# Designing a minibinder against a bdelloid DUF488 protein

A leucine sits in a loop near the C-terminus of this target, a DUF488 domain-containing protein from Bdelloidea, and side chains from several parts of a 65-residue helical minibinder converge on it.

Target sequence: MLPTIYTIGHSSHDLSTFFSYLKRYNIDQIIDIRRSPRSTNYPHFNIDQLKEECLLPRSSFKYIFYGDILGGRRHRRHKSIGNLNNGLLDSDLHGYADHMQRIEFHQIVNELVLSSSSSSLVLMCSENNPEQCHRSLLADYLCLIHHINVVHILFNGEICVHHINLLAKVNDDNNSCIYPGISLI

Starting binder: MSEEEVLEKLVTLSDSEFERFARKNASNLTAEIAETYEKAIKSSPDPDRYQQRLELLKAYVEQNQ

Here is the predicted structure of the unmutated complex.
């Protein structure tokens, strides 16, 4: 059986709904992968509020912030990386895929994979739809490189199994996930 | 829309968006697009995931003949 890691977008959930979904799937740890762990519209998901909630004696959750390395909103900037990710048309997703090539990214993901053998993890970002969020690229990496079963918790609390992006490839040079473009022949 | 632009859409869309786009743009689906998409599926990490999409494309291409 492949190890499982969950994902969730906090979206417009209130905290009670958010935590009820995590309890439904026996989540132990909330791994925050937001580049900026704050929400103007939903401040109960700000890092200080989430930490406070998870420190309560009644809480069964541990909060961990990995947004510095795993966070989205990555500007496309490295021309020397070449054409590895030209299949991603959205500039922020392209920049995130370029960022996924870094050793620091690989090191943090290795820590997540090791933790998943002893704890039930949920990767949290803000977006409801995983396809509109960097967590879908991180999920591709987990599936392709580490053979993790990734499961998305949807807005209604139901789950769906992650489907790897059509364009995703393994870059054997650095054992990472890339998204080359395709052209008509 | 050019064939290249149609292909770029087909490879990026979700399942529900794919079916709607393919239906709306059925007259623009060519054999070259379907063949390119098939090659992309075969080299993808999960070819079976996309077989229904490929069959839909082939059906529209056949209707255009």
């Amino acid at each position: 059986m492949l190890p499982t890691i969950y994902t969730i977008g906090h979206s417009s959930h209130d905290l009670s709904t958010f935590f009820s979904y995590l309890k439904r799937y026996n989540i132990d740890q909330i791994i925050d992968i937001r580049r900026s762990p704050r929400s103007t519209n939903y401040p109960h998901f700000n890092i200080d509020q989430l930490k406070e909630e998870c420190l309560l004696p009644r809480s069964s959750f541990k909060y961990i912030f990995y947004g510095d390395i795993l966070g989205g909103r990555r500007h496309r900037r490295h021309k020397s990386i070449g054409n590895l990710n030209n299949g991603l048309l959205d500039s922020d997703l392209h920049g995130y895929a370029d960022h996924m090539q870094r050793i620091e990214f690989h090191q943090i993901v290795n820590e997540l994979v090791l933790s998943s053998s002893s704890s039930s993890l949920v990767l949290m970002c803000s977006e409801n739809n995983p396809e509109q969020c960097h967590r879908s690229l991180l999920a591709d990496y987990l599936c392709l490189i580490h053979h993790i079963n990734v499961v998305h918790i949807l807005f209604n609390g139901e789950i769906c199994v992650h489907h790897i992006n059509l364009l995703a490839k393994v870059n054997d040079d650095n054992n990472s996930c890339i998204y080359p473009g395709i052209s008509l022949i | 829309m050019s064939e290249e632009e149609v292909l770029e859409k087909l490879v990026t869309l979700s399942d529900s968006e794919f079916e709607r786009f393919a239906r709306k743009n059925a007259s623009n689906l060519t054999a070259e697009i379907a063949e390119t998409y098939e090659k992309a599926i075969k080299s993808s990490p999960d070819p079976d995931r996309y077989q229904q999409r490929l069959e839909l494309l082939k059906a529209y291409v056949e209707q255009n003949q």

That leucine is Leu166, and the target's Ile182 and Leu184 add more hydrophobic surface. Each design makes one substitution in the parent sequence, the best binder up to that point. All structures and outcomes here come from a structural model, so they are plausible predictions that no measurement has checked.

## p.Glu32Leu

The calculation strongly disfavors p.Glu32Leu. Glu32, in the binder's third helix, only grazes target Leu184. Leucine might seem a natural partner, yet the model can no longer place the binder reliably. So faint a contact does not explain the loss.

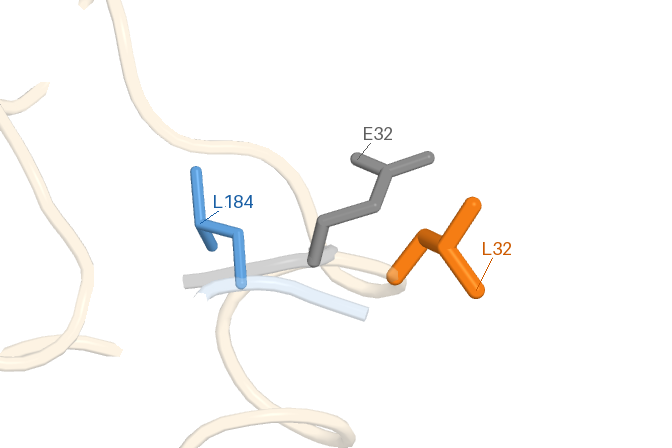
Binder p.Glu32Leu, overlaid on the parent's pose near Leu184, with the old side chain gray, the new one orange and target residues blue. In every panel, a dashed line is a polar contact in that particular model; a bond that most other predictions lack is treated as absent in the text.

## p.Ser43Pro

Next, p.Ser43Pro is heavily disfavored. Ser43, at the end of helix 3, hydrogen-bonds to target Lys169 through both backbone and side chain. With proline, the binding pose becomes uncertain, probably because the hydroxyl is gone and the ring constrains the backbone.

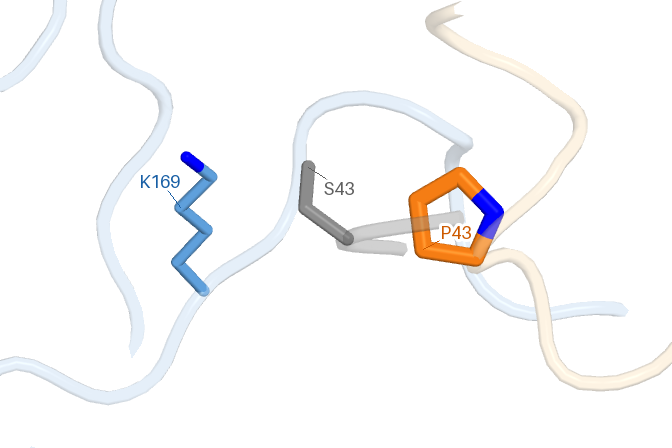
Binder p.Ser43Pro beside target Lys169.

## p.Ser44Glu

The calculation comes down hard against p.Ser44Glu. The small loop residue Ser44 rests against target Leu166, while the glutamate variant has no dependable pose. A long, charged side chain is likely a poor fit so close to that leucine.

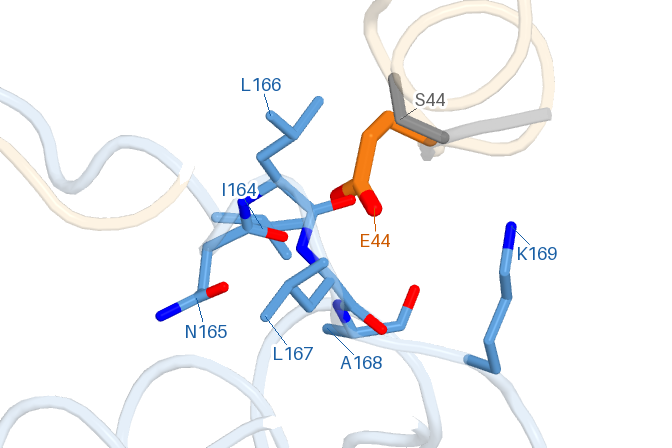
Binder p.Ser44Glu, overlaid on the parent's pose beside target Ile164 through Lys169.

## p.Ile33Gln

The substitution p.Ile33Gln is disfavored by a wide margin. Ile33 in helix 3 merely brushes target Leu184, yet glutamine leaves the complex ill-defined. Perhaps the isoleucine supports the binder's own fold, which a polar amide would do less well.

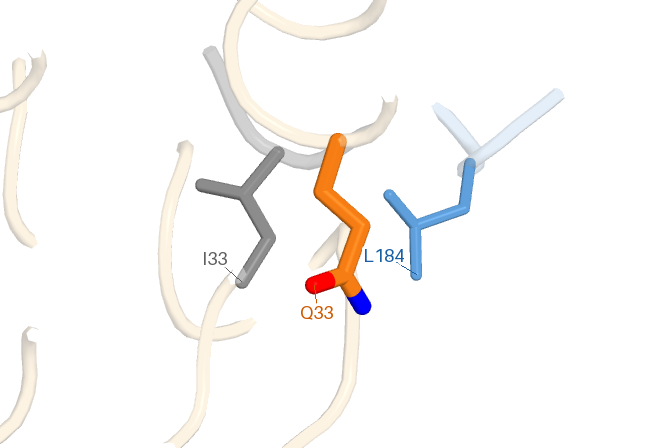
Binder p.Ile33Gln, overlaid on the parent's pose near target Leu184.

## p.Glu3Leu

With p.Glu3Leu, the design is plainly disfavored. Glu3, at the start of helix 1, lies against target Leu184, but leucine here yields no trustworthy pose. Acidic residues often stabilize a helix's N-terminal end, and that role may outweigh a hydrophobic match.

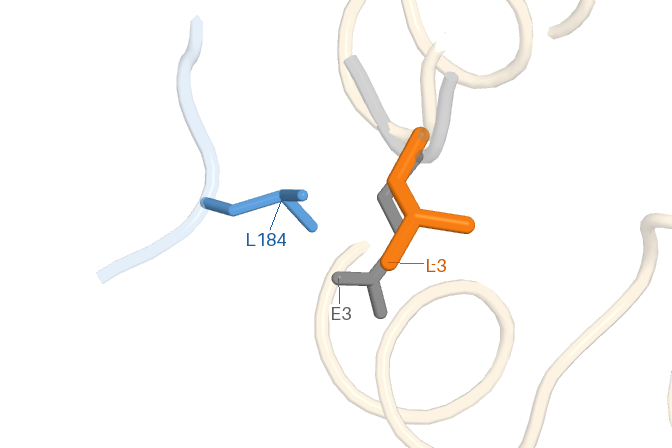
Binder p.Glu3Leu near target Leu184.

## p.Glu3Asp

The calculation is indifferent to p.Glu3Asp. The shorter aspartate hardly reaches target Leu184, at no apparent cost. Taken with the leucine result, this suggests that charge or polarity matters more at position 3 than the contact does.

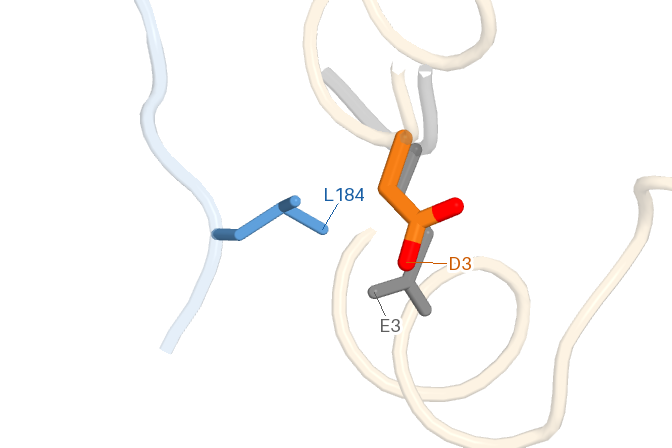
Binder p.Glu3Asp near target Leu184.

## p.Tyr50Ile

The design carrying p.Tyr50Ile is sharply disfavored. Tyr50 in helix 4 hydrogen-bonds to the target's backbone at Ile164 and Leu166 while also leaning on Leu166. Isoleucine has neither the reach nor the hydroxyl, which probably explains why the model cannot settle on a pose.

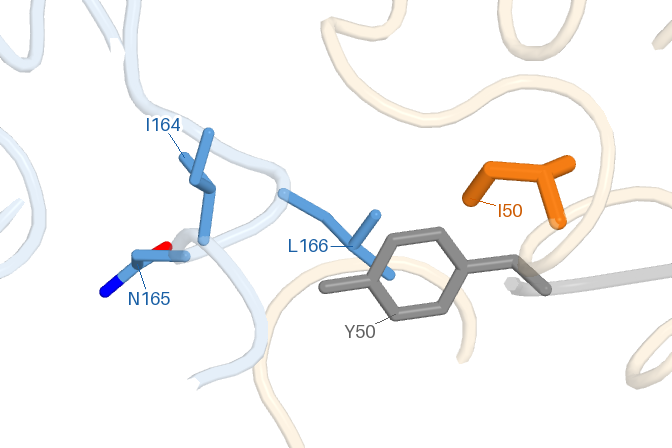
Binder p.Tyr50Ile with target Ile164, Asn165 and Leu166.

## p.Arg49Tyr

The calculation favors p.Arg49Tyr, and this design becomes the parent sequence. Both arginine and tyrosine lie against target His163 from helix 4, but new contacts appear elsewhere. Binder Asp46 hydrogen-bonds to His163, binder Ser14 hydrogen-bonds to target Glu131, and binder Tyr50 meets target Asn165. An aromatic ring may suit the histidine better and help seat its neighbors.

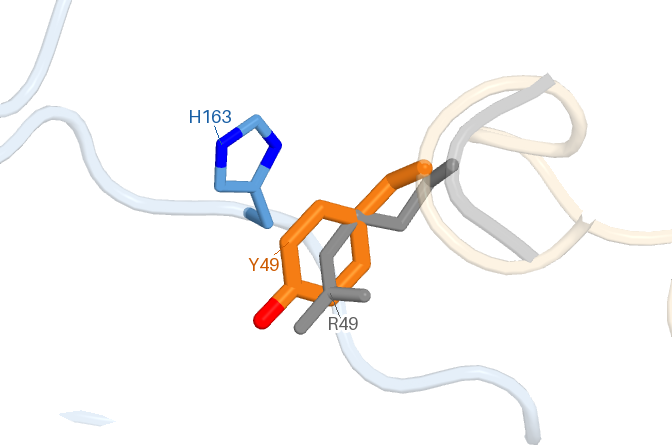
Binder p.Arg49Tyr against target His163.

## p.Val11Tyr

The substitution p.Val11Tyr is strongly disfavored. Val11 in helix 1 nestles among target Leu166, Leu167 and Ile182. Tyrosine touches the same residues, but binder Leu7 loses its contact with Ile182, suggesting that the bulky ring props the helix away from the surface.

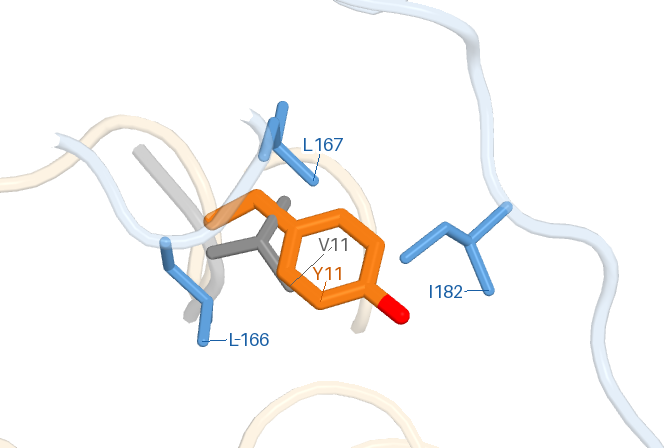
Binder p.Val11Tyr among target Leu166, Leu167 and Ile182.

## p.Pro45Leu

Neither favored nor disfavored, p.Pro45Leu is not carried forward. The loop residue Pro45 contacts target Leu144, Ile164 and Ala168, whereas leucine contacts Leu144 and Lys169. Binder Asp46 picks up Ile164, and Ser14 loses its hydrogen bond to target Glu131. These shifts appear to balance out.

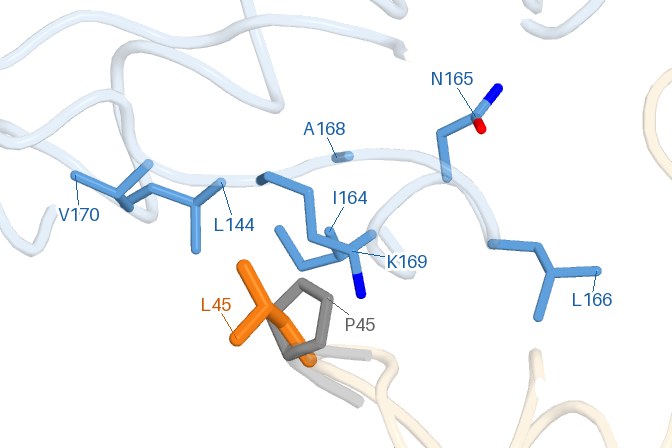
Binder p.Pro45Leu near target Leu144, Ile164, Ala168 and Lys169.

## p.Ile41Val

The substitution p.Ile41Val is favored by the calculation and joins Tyr49 in the parent sequence. Isoleucine and valine both sit against target Leu166 from helix 3, so the contacts do not account for the gain. Being one carbon smaller, valine may simply fit more comfortably.

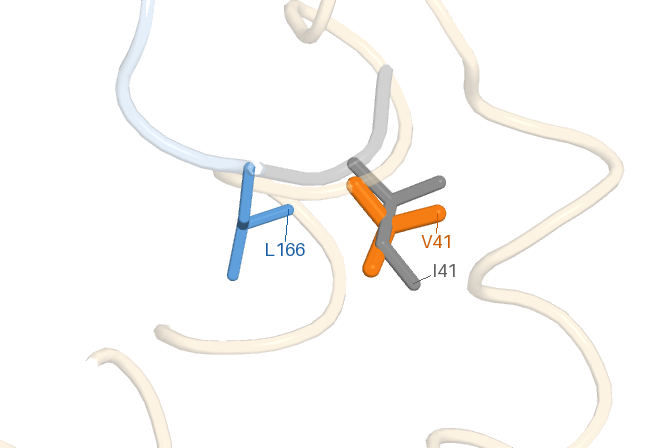
Binder p.Ile41Val against target Leu166.

## p.Tyr49Leu

The calculation heavily disfavors p.Tyr49Leu. Leucine still touches target His163, but binder Asp46 loses its hydrogen bond to that histidine, and binder Tyr50 loses target Asn165. Both contacts arrived with Tyr49. Since tyrosine outperforms arginine and leucine alike, its flat aromatic ring probably matters more than hydrophobicity alone.

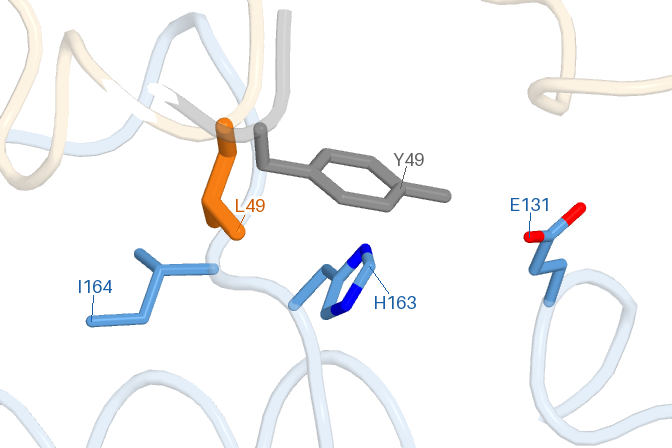
Binder p.Tyr49Leu with target Glu131, His163 and Ile164.

## p.Arg20Glu

The outcome for p.Arg20Glu is neutral, and the parent sequence stands. Neither residue at this helix 2 position keeps a lasting contact with the target, which is presumably why a charge reversal is tolerated.

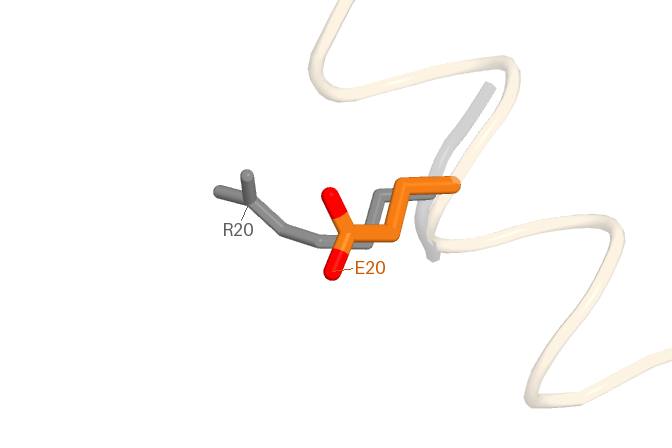
Binder p.Arg20Glu, with no target residue close enough to draw.

## p.Asp15Asn

The calculation shows no real preference for p.Asp15Asn. Asp15 in helix 2 just skims target Glu131, and asparagine has no stable contact. Removing a negative charge near a glutamate might be expected to help, but the pair seems too loosely associated to matter.

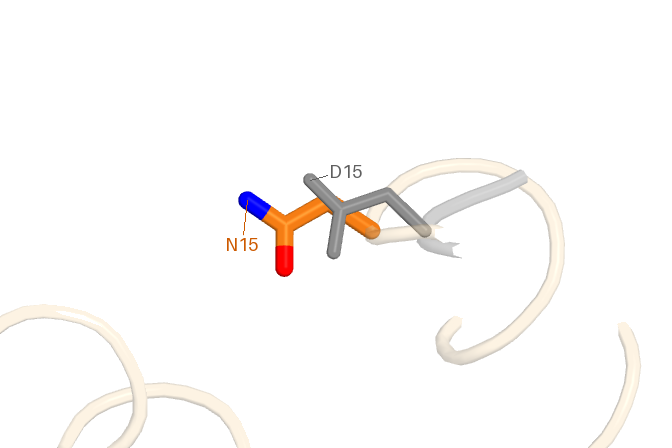
Binder p.Asp15Asn, with no target residue within drawing range.

## p.Ser14Pro

With p.Ser14Pro, the design comes out level. In the current parent sequence, the loop residue Ser14 makes only glancing contact with target Glu131. Proline sits more firmly against it without benefit, so this edge of the interface seems to contribute little.

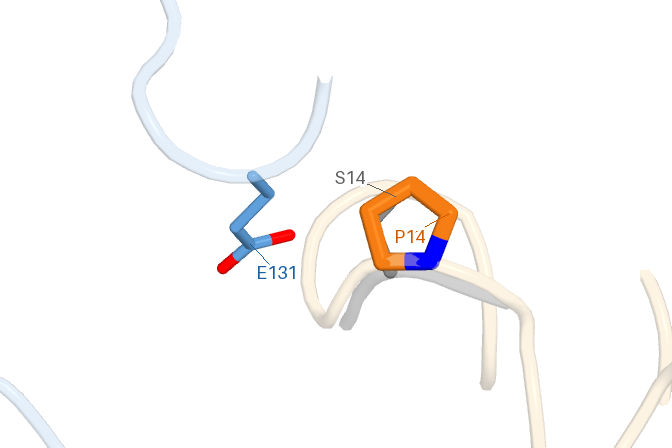
Binder p.Ser14Pro beside target Glu131.

## p.Ser43Thr

The calculation treats p.Ser43Thr as about equal to the parent sequence, which is kept. Threonine preserves serine's backbone and side-chain hydrogen bonds to target Lys169, and binder Asp46 gains one to the backbone of target Ile164. Given the proline result, position 43 seems to need a hydroxyl, an ordinary backbone, or both.

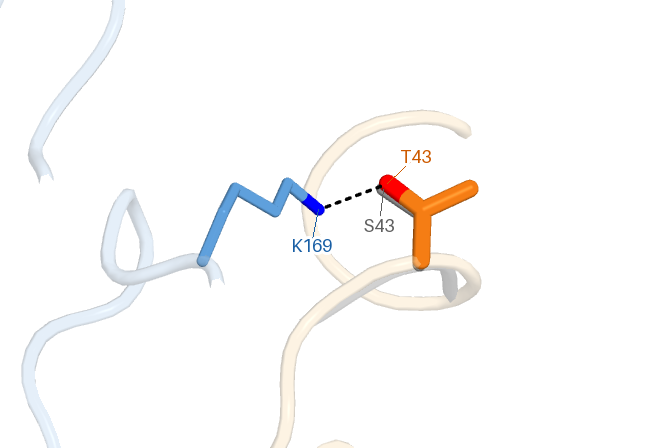
Binder p.Ser43Thr beside target Lys169.

## p.Pro45Glu

The substitution p.Pro45Glu makes no clear difference and is not retained. Glutamate keeps proline's contacts with target Leu144 and Ile164 but gives up Ala168. Binder Ser14 settles against target Glu131, the backbone of binder Asp15 hydrogen-bonds to that same residue, and binder Asp46 bonds to the target's Ile164 backbone. With leucine also tolerated, position 45 looks permissive.

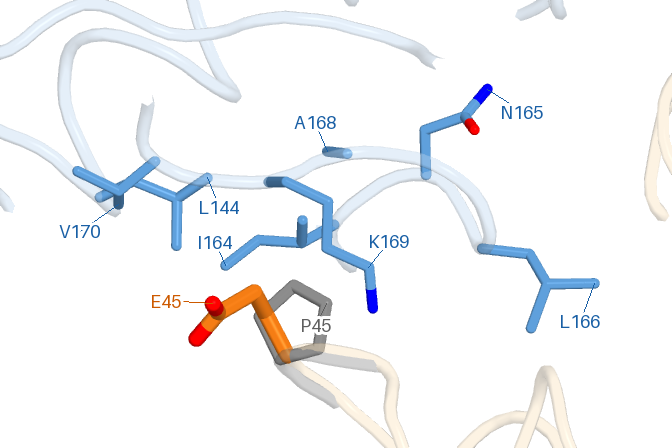
Binder p.Pro45Glu near target Leu144, Ile164 and Ala168.

## The resulting binder

The best design is p.Ile41Val + p.Arg49Tyr. The calculation favors it strongly over the starting binder and models its interface with confidence.

Final binder: MSEEEVLEKLVTLSDSEFERFARKNASNLTAEIAETYEKAVKSSPDPDYYQQRLELLKAYVEQNQ

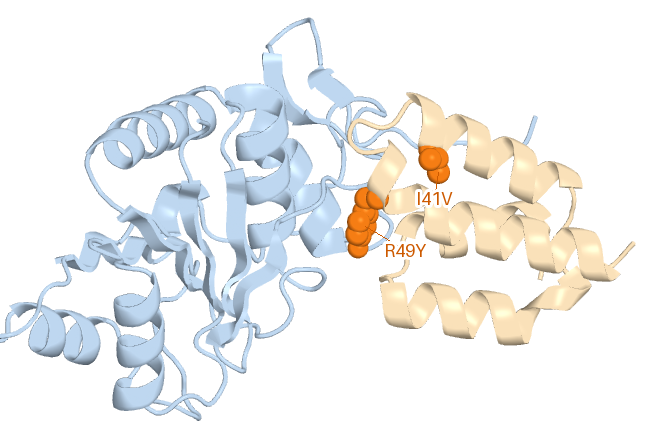
The whole final complex, with the target pale blue, the binder pale orange, and the side chains of p.Ile41Val + p.Arg49Tyr as orange spheres.

## What this target wants from a binder

The predictions favor a close fit around target Leu166, which is surrounded by binder Val11, Tyr37, Ala40, Val41, Ser44 and Tyr50. Compact side chains suit this patch: valine at 11 and 41, and serine at 44. Binder Leu7 extends the hydrophobic contact to target Ile182 and Leu184.

Around that center, the model prefers tyrosine at 50 to hydrogen-bond with the target's backbone, tyrosine at 49 against target His163 with binder Asp46 bonding alongside, and serine or threonine at 43 for target Lys169. Binder positions 14, 15, 20 and 45 tolerate the substitutions tried.

The predictions argue against tyrosine at 11, proline at 43, glutamate at 44, and aliphatic replacements for Tyr49 or Tyr50. Near target Leu184, they favor keeping an acidic residue at 3, glutamate at 32 and isoleucine at 33. Putting leucine at 3 or 32 is disfavored, however inviting that hydrophobic neighbor looks.